# Reading a Zinc Finger Interface: Lecture Notes on a Helical Minibinder

The target was a DksA/TraR C4-type zinc finger domain-containing protein from Candidatus Jorgensenbacteria. Its binding site posed a mixed chemical problem. Greasy residues (W53, L56, I59, L60, L93, I96, M104) lay among acids (E48, E49, D95, D97, E99) and bases (K19, R66, K107, K112). A binder therefore had to bury nonpolar surface while placing charge with care. Every structure and outcome below was computed, not measured, and the predicted effects on binding may be mistaken.

Target sequence: MKKEEQKKLEEQLRSQEKKTKEQLQHFKEGLDFGNDTDHLEEKADETEEFGTWIGLKRILEHQLDRIRHALAKIGVGSYGHCERCGKEIEPALLDIDPESALCMSCKKKEGKKR

The binder was an 83-residue minibinder built from helices. Swaps were tried one at a time on the working design, meaning the best predicted binder so far.

Starting design: QSMKEEFFEAARRLAERYGVSPDEVEELIEKLRSADGKDDLEFFEAMFNRMLKLIEEADSVEMERFYEQFAKAMVDIIIKHKQ

Predicted complex (target, then binder):
């Protein structure tokens, strides 16, 4: 991978990390309703709304974990290499999913979690 | 501009970025309009639950990434409207 392309992706990843952290903080503040915890908790126990908020939080947490993993790979020099097969990850895949730890072929084998 | 319209605009913008067809995004929007009910929180819940199913059913990296980014955009819109 060219150094300039990796630097662009790194800047994108750091921007996304900051954004995702801010979203989780606002989400955490919304779930930590010091004065209104009874209302949300009661509603969530009996409705799909609690499941919706937990599902959203898990998406954000998963995304943050993937971003941090990709940034760690940049730090050790392994970014852009598939963790399962070692081959270079397709640039087109990194353009749409800069957090990918797997090449397209290995993503199909692993399913959607990676 | 209403929260609902901001969701729809976000979906269209992200669909264009990730190559989701105009027909697919408008079908999504039409399904989300049918959840238009009582208040903004119930509308958000209906949209998000539909999106969770679409993530499970996504059969391409582009579609999976589109839904993930749409979920993140929905978070931003909800936070904006809660202030």
């Amino acid at each position: 991978m060219k150094k300039e392309e990796q630097k662009k992706l790194e800047e994108q990843l750091r921007s996304q990390e900051k954004k995702t952290k801010e979203q989780l903080q606002h989400f955490k503040e919304g779930l930590d309703f010091g004065n209104d915890t009874d209302h949300l908790e009661e509603k969530a126990d009996e409705t799909e709304e609690f499941g919706t908020w937990i599902g959203l939080k898990r998406i954000l947490e998963h995304q943050l974990d993937r971003i941090r993993h990709a940034l760690a790979k940049i730090g050790v020099g392994s970014y852009g290499h598939c963790e399962r097969c070692g081959k270079e990850i397709e640039p087109a895949l990194l353009d749409i999913d800069p957090e990918s730890a797997l090449c397209m072929s290995c993503k199909k084998k692993e399913g959607k979690k990676r | 501009q209403s929260m609902k319209e901001e969701f729809f605009e976000a979906a269209r913008r992200l669909a264009e970025r990730y190559g989701v067809s105009p027909d697919e995004v408008e079908e999504l929007i039409e399904k989300l309009r049918s959840a238009d009910g009582k208040d903004d929180l119930e509308f958000f819940e209906a949209m998000f639950n539909r999106m969770l199913k679409l993530i499970e059913e996504a059969d391409s990296v582009e579609m999976e990434r589109f839904y993930e980014q749409f979920a993140k955009a929905m978070v931003d819109i909800i936070i904006k409207h809660k202030q």

## Helix 3, from W53 to K112

Trial 1 was I55V, on the binder's helix 3. It ranked about level with the working design as a predicted binder, so I55 stayed. I55 made only slight contact with the target's I59 and K112, and V55 kept just the touch on K112. Both side chains are nonpolar and similar in size, which probably explains the small effect.

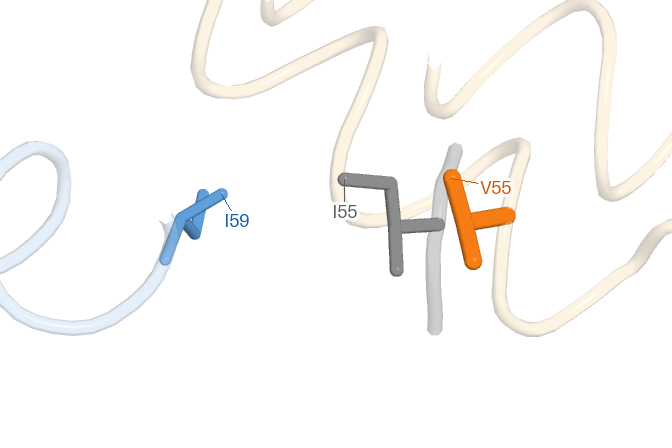
Close-up of I55V, with the old side chain in gray, the new one in orange and the target's I59 in blue. These views use one predicted model apiece and draw its polar contacts as dashes; only those that persist from model to model count as bonds in the text.

Trial 2 was L41Y, near the start of helix 3. The variant was a poorer predicted binder, and L41 was kept. L41 had rested against the target's W53, a nonpolar contact. The model of Y41 was too uncertain for its contacts to be read, so the cause stayed open; a bulky ring may have been hard to fit there.

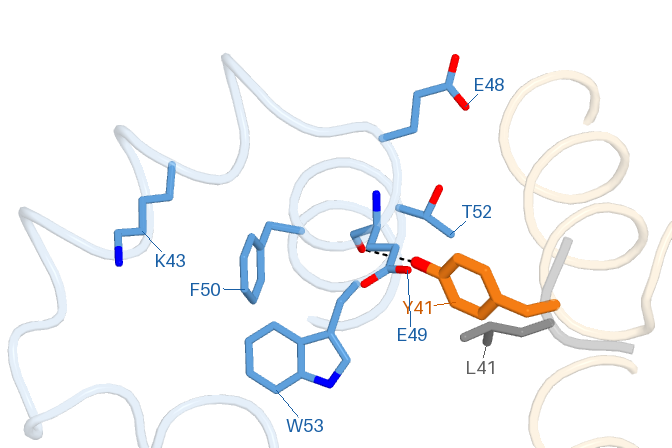
Close-up of L41Y beside the target's K43, E48, E49, F50, T52 and W53.

Trial 3 was E56L, at the K112 end of helix 3. This too was a poorer predicted binder, and E56 remained. The backbone of E56 had hydrogen-bonded to the target's K112, but no reliable placement emerged for L56. Since a side-chain swap does not remove the backbone, the old contact alone does not explain the result. Losing a negative charge near a lysine may have contributed.

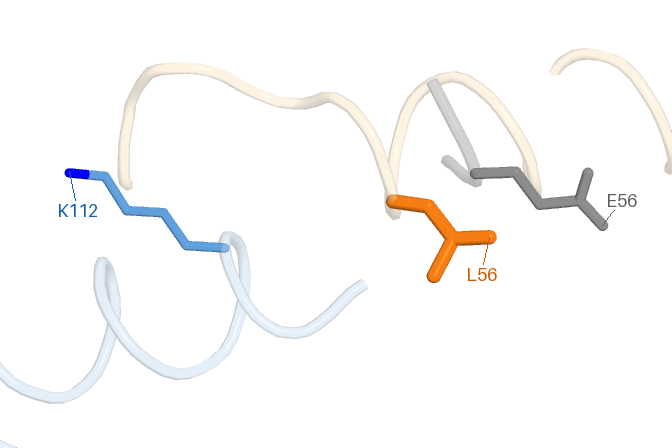
Close-up of E56L and the target's K112.

Trial 4 was L41F, a return to the W53 contact. It came out as a poorer predicted binder, so L41 stayed again. F41 still packed against W53 and added the target's F33, while the binder's E45 gained a hydrogen bond to T52. These contacts look richer, not poorer, and so do not account for the result.

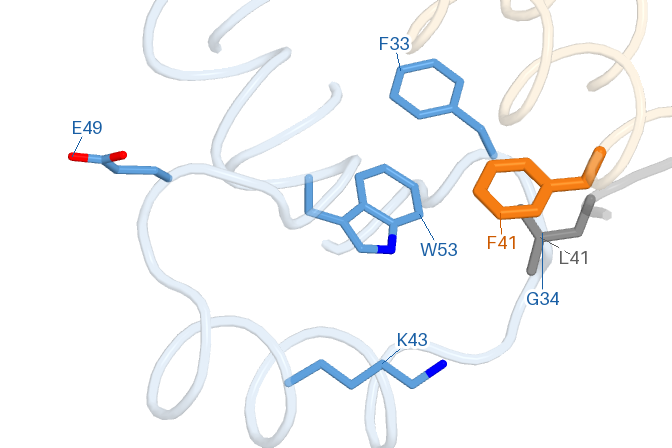
Close-up of L41F among the target's F33, G34, K43, E49 and W53.

Trial 5 was E45W, one helical turn further along. The swap gave a poorer predicted binder and was not carried forward. E45 had packed on the target's E49 and T52, although its negative charge sat near that of E49. Tryptophan removed the like charges, but its modelled position was not trustworthy. Its much greater bulk may have cost more than the charge relief gained.

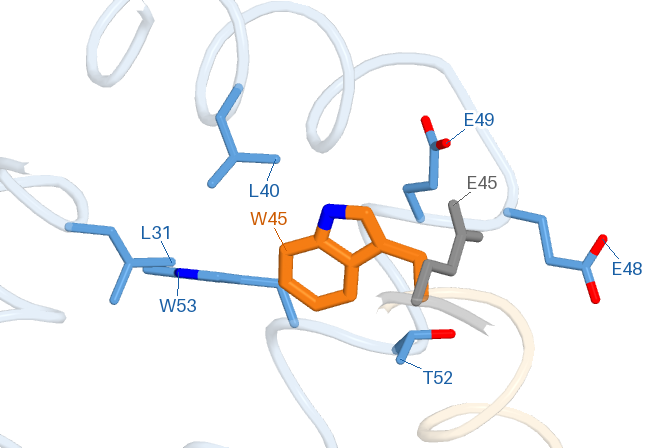
Close-up of E45W near the target's L31, L40, E48, E49, T52 and W53.

## Helix 4, from H26 to the acidic loop

Trial 6 was I79L, toward the end of the binder's helix 4. It was a far poorer predicted binder, and I79 was retained. I79 had packed on the target's H26; the model gave no dependable position for L79. The two side chains are similarly greasy but differ in shape, so shape is the likelier issue.

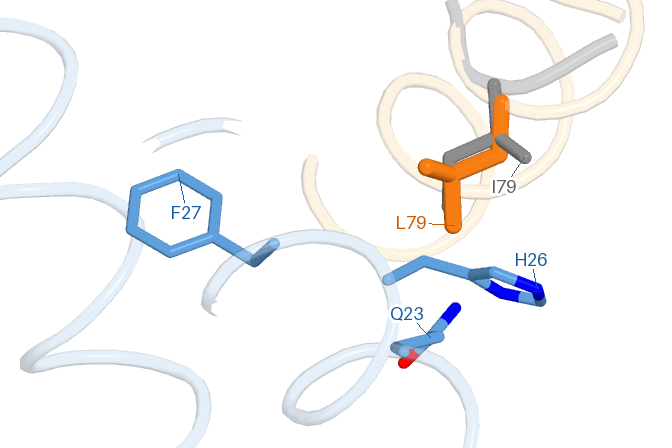
Close-up of I79L, with the variant laid onto the earlier design's pose, near the target's Q23, H26 and F27.

Trial 7 was V61A, near the start of helix 4. Here again the variant was a far poorer predicted binder, and V61 stayed. V61 had filled space against the target's L93 and M104, whereas A61 came without a confident model. Alanine offers less nonpolar surface, which probably weakened the modelled packing.

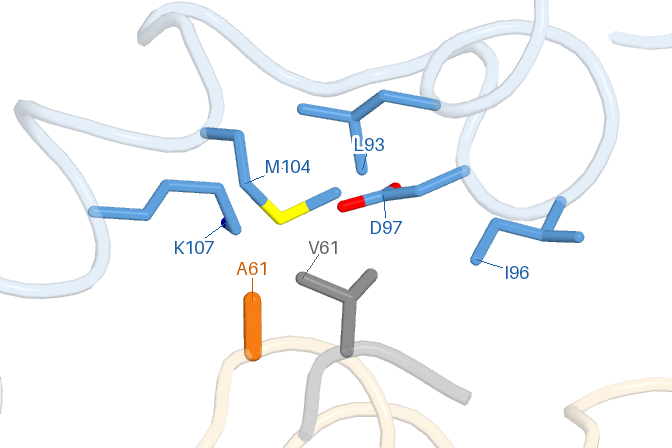
Close-up of V61A beside the target's L93, I96, D97, M104 and K107.

Trial 8 was R65K, one turn on from V61. It was a better predicted binder, and K65 entered the working design. R65 had formed salt bridges with the target's D97 and E99, packed on I96 and hydrogen-bonded to the backbone of I96. K65 kept both salt bridges and the I96 packing, added packing on D97, and lost that hydrogen bond. Both residues lay near the like charge of R66. Positive charge suits the acidic pair, but the contacts do not clearly show why lysine ranked above arginine.

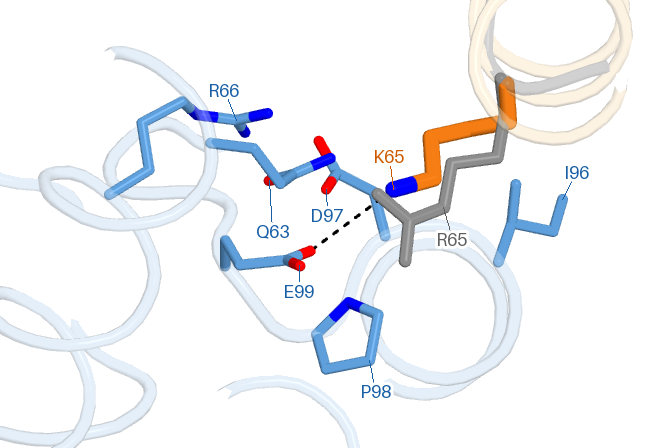
Close-up of R65K with the target's Q63, R66, I96, D97, P98 and E99.

## The T52–I59 face and the charged edge

Trial 9 was F48M, in the middle of helix 3. This gave a better predicted binder, and M48 was carried forward alongside K65. F48 had packed on the target's T52, G55, L56 and I59; M48 held only T52 and L56. Elsewhere, the binder's L52 gained packing on G55, E64 on K112, and K72 a hydrogen bond to Q16. Methionine is flexible as well as nonpolar, and may have let its neighbors settle more closely.

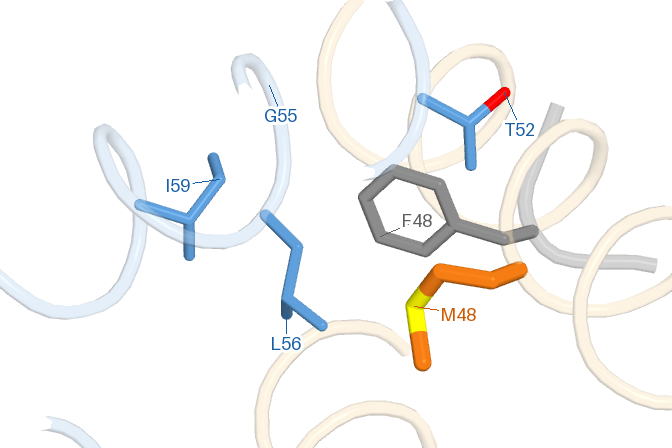
Close-up of F48M against the target's T52, G55, L56 and I59.

Trial 10 was K65M, testing the position that had just become lysine. The result was a far poorer predicted binder, so K65 stayed. M65 still packed on the target's I96 and D97, but the salt bridges with D97 and E99 were gone. The binder also shifted: V61 moved from L93 to K108, E62 traded I96 for a salt bridge with K108, Y18 gained a hydrogen bond to the backbone of I96, and I55 lost its backbone hydrogen bond to K112. The lost positive charge is the likeliest cause.

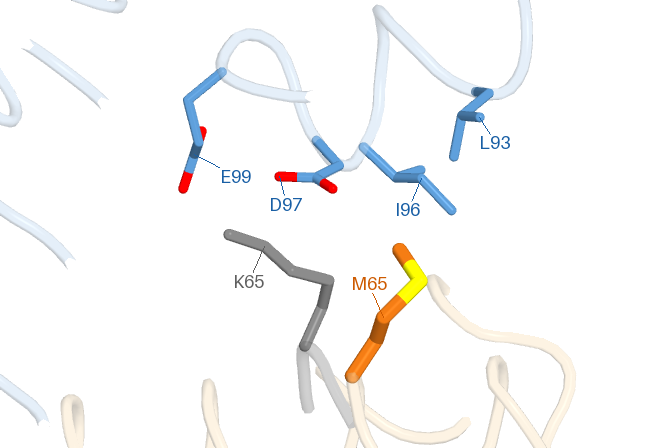
Close-up of K65M and the target's L93, I96, D97 and E99.

Trial 11 was K82Y, near the binder's C-terminus. It ranked about equal as a predicted binder, and K82 was kept. K82 had packed on and formed a salt bridge with the target's D32; Y82 packed on F33 instead. An aromatic contact may roughly have repaid the lost charge pair.

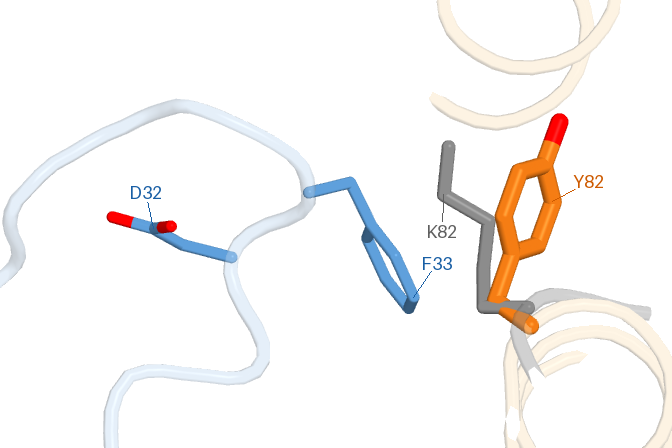
Close-up of K82Y near the target's D32 and F33.

Trial 12 was K65E, which reversed the charge at position 65. It was a far poorer predicted binder, and K65 held its place. Lysine had bridged the target's D97 and E99, while E65 had no confident placement. A negative side chain would be expected to repel those acids, even with R66 nearby.

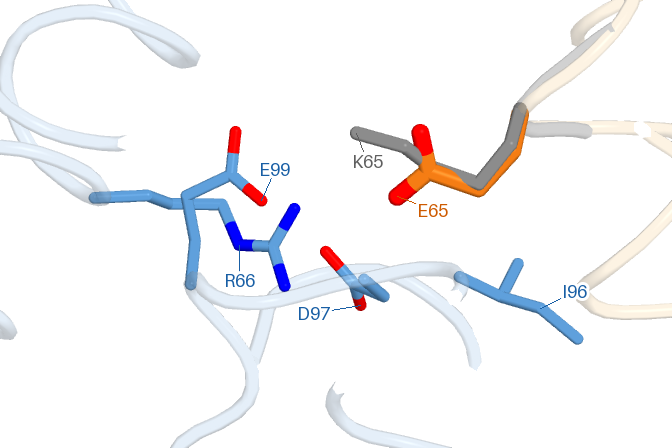
Close-up of K65E, with the variant laid onto the earlier design's pose, near the target's R66, I96, D97 and E99.

## The K112 loop and helix 1

Trial 13 was A58I, in the loop between helices 3 and 4. The swap made a far poorer predicted binder, and A58 remained. The backbone of A58 had hydrogen-bonded to the target's K112; I58 had no lasting contact, and the binder shifted. F44 lost W53, I55 lost its backbone bond to K112, and E68 lost a hydrogen bond to Q63. New contacts appeared, including an E68 salt bridge with R66, but did not compensate. Isoleucine's extra bulk probably disturbed the loop.

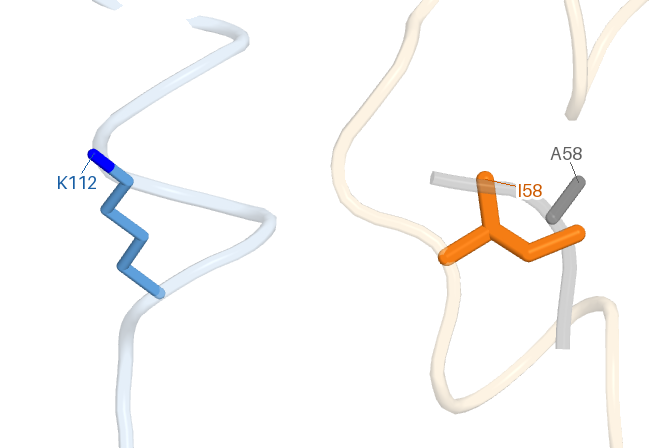
Close-up of A58I and the target's K112.

Trial 14 was R17A, on helix 1. It proved a poorer predicted binder, and R17 was kept. The R17 side chain had hydrogen-bonded to the backbone of the target's D95. Alanine cannot make that bond, the likely reason for the decline, and I55's backbone bond to K112 also vanished.

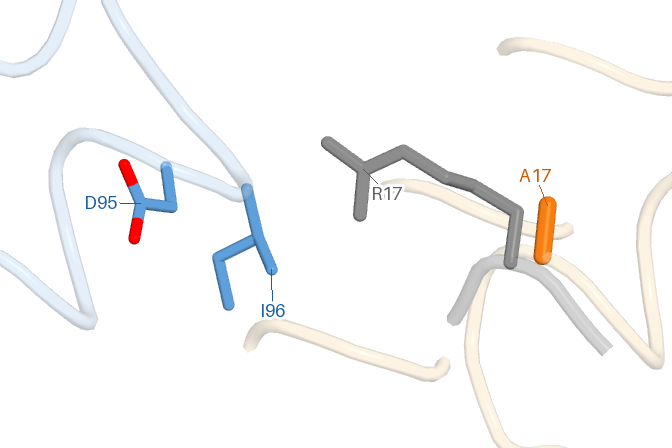
Close-up of R17A beside the target's D95 and I96.

Trial 15 was Y18W, the next residue along. The variant was a far poorer predicted binder, leaving Y18 in place. Y18 had packed on the target's I96, but W18 could not be placed with confidence. Both are aromatic, so the larger size of tryptophan is one possible cause.

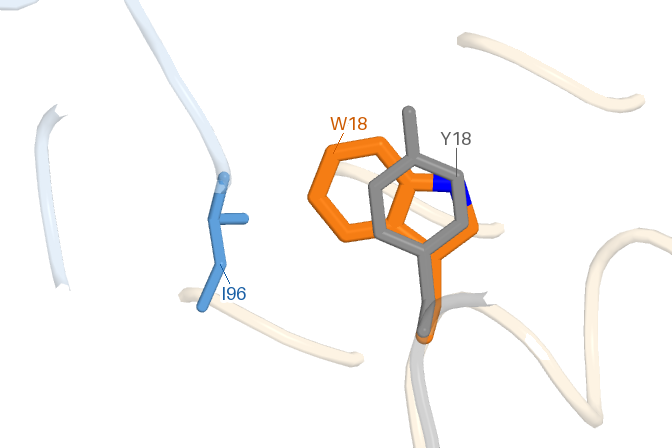
Close-up of Y18W and the target's I96.

## The L31 edge and the core of helix 3

Trial 16 was I78F, near the end of helix 4. It was a better predicted binder, and F78 joined K65 and M48 in the working design. I78 had made no steady contact with the target, whereas F78 packed on L31. E45 also gained packing on E49. The larger nonpolar ring probably reached a greasy neighbor that isoleucine had missed.

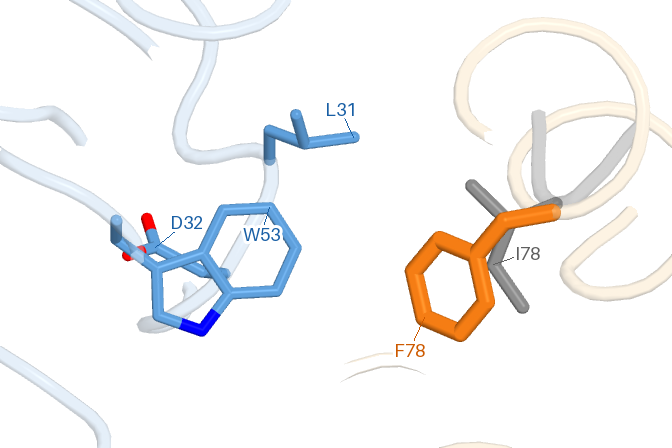
Close-up of I78F with the target's L31, D32 and W53.

Trial 17 was E68F, midway along helix 4. Its predicted binding was about the same, so E68 stayed. E68 had only grazed the target's Q63; F68 packed on Q63 and I59, and L52 gained packing on I59. The added contacts brought no clear predicted benefit, and the models do not show why.

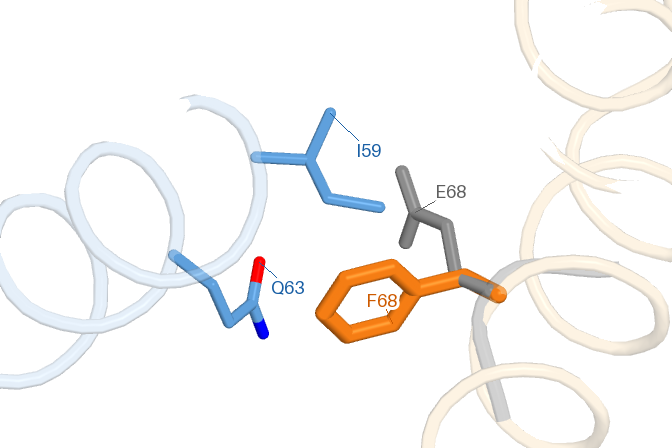
Close-up of E68F near the target's I59 and Q63.

Trial 18 was L41R, back at the start of helix 3. As a predicted binder it roughly matched the working design, and L41 was kept. By now L41 made only light contact with the target's W53. R41 instead packed on F33 and hydrogen-bonded to its backbone, which may have offset the lost nonpolar side chain.

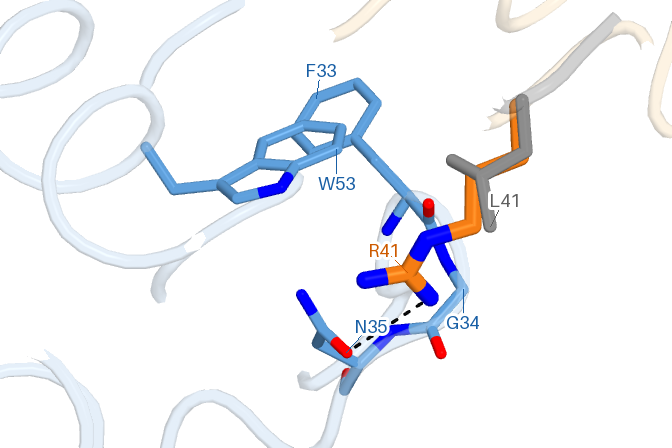
Close-up of L41R among the target's F33, G34, N35 and W53.

Trial 19 was L52Q, at the center of helix 3. It was a far poorer predicted binder, and L52 stayed. L52 had packed on the target's T52, G55 and L56; Q52 packed only on I59. M48 and N49 lost contacts with T52, and R17 lost its bond to D95, though F44 gained L56. Placing a polar side chain against a largely nonpolar patch probably carried the cost.

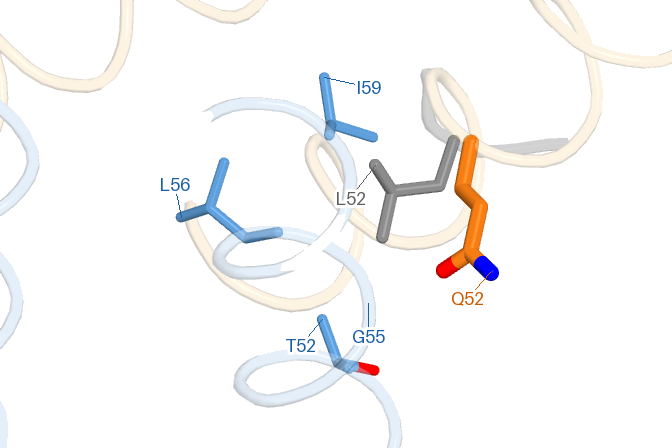
Close-up of L52Q against the target's T52, G55, L56 and I59.

## The finished interface

The best design carried R65K, F48M and I78F, and was a far better predicted binder than the starting design.

Final design: QSMKEEFFEAARRLAERYGVSPDEVEELIEKLRSADGKDDLEFFEAMMNRMLKLIEEADSVEMEKFYEQFAKAMVDIFIKHKQ

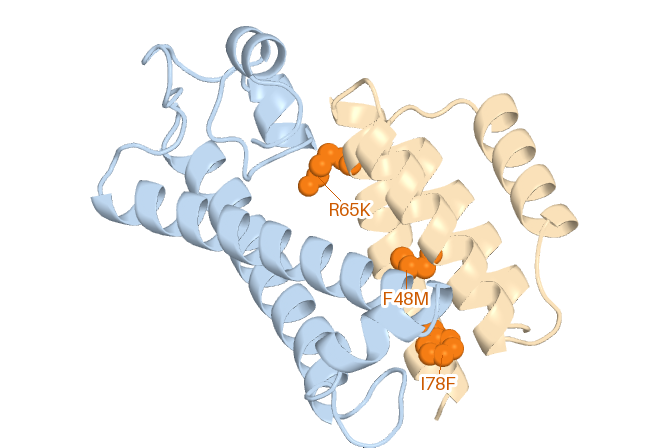
The whole final complex, with the target in pale blue, the binder in pale orange and the side chains that differ from the start as orange spheres.

## What this target wants from a binder

The predictions favor a positive charge at position 65, facing the target's D97 and E99: lysine ranked above arginine, while methionine and glutamate both fell far behind. Along helix 3, they favor leucine at 52 and methionine over phenylalanine at 48, against the T52–L56 face. On helix 4, they favor valine at 61 by L93 and M104, isoleucine at 79 by H26, and phenylalanine at 78 by L31.

Around the edges, the predictions favor R17 for its bond to D95's backbone, Y18 against I96, and a small alanine at 58 by K112. Glutamate was preferred to tryptophan at 45 and to leucine at 56, for reasons less clear. Positions 55, 68 and 82 tolerated their single swaps. Position 41 accepted leucine or arginine, but not tyrosine or phenylalanine. K72, V75 and D76 also made contacts in the final model, but no swap tested them.

The things to avoid, on these predictions, are losing the positive charge at 65, putting a polar side chain at 52, trimming 61, and adding bulk at 18 or 58. More contacts did not always mean a better predicted binder, as L41F and E68F showed.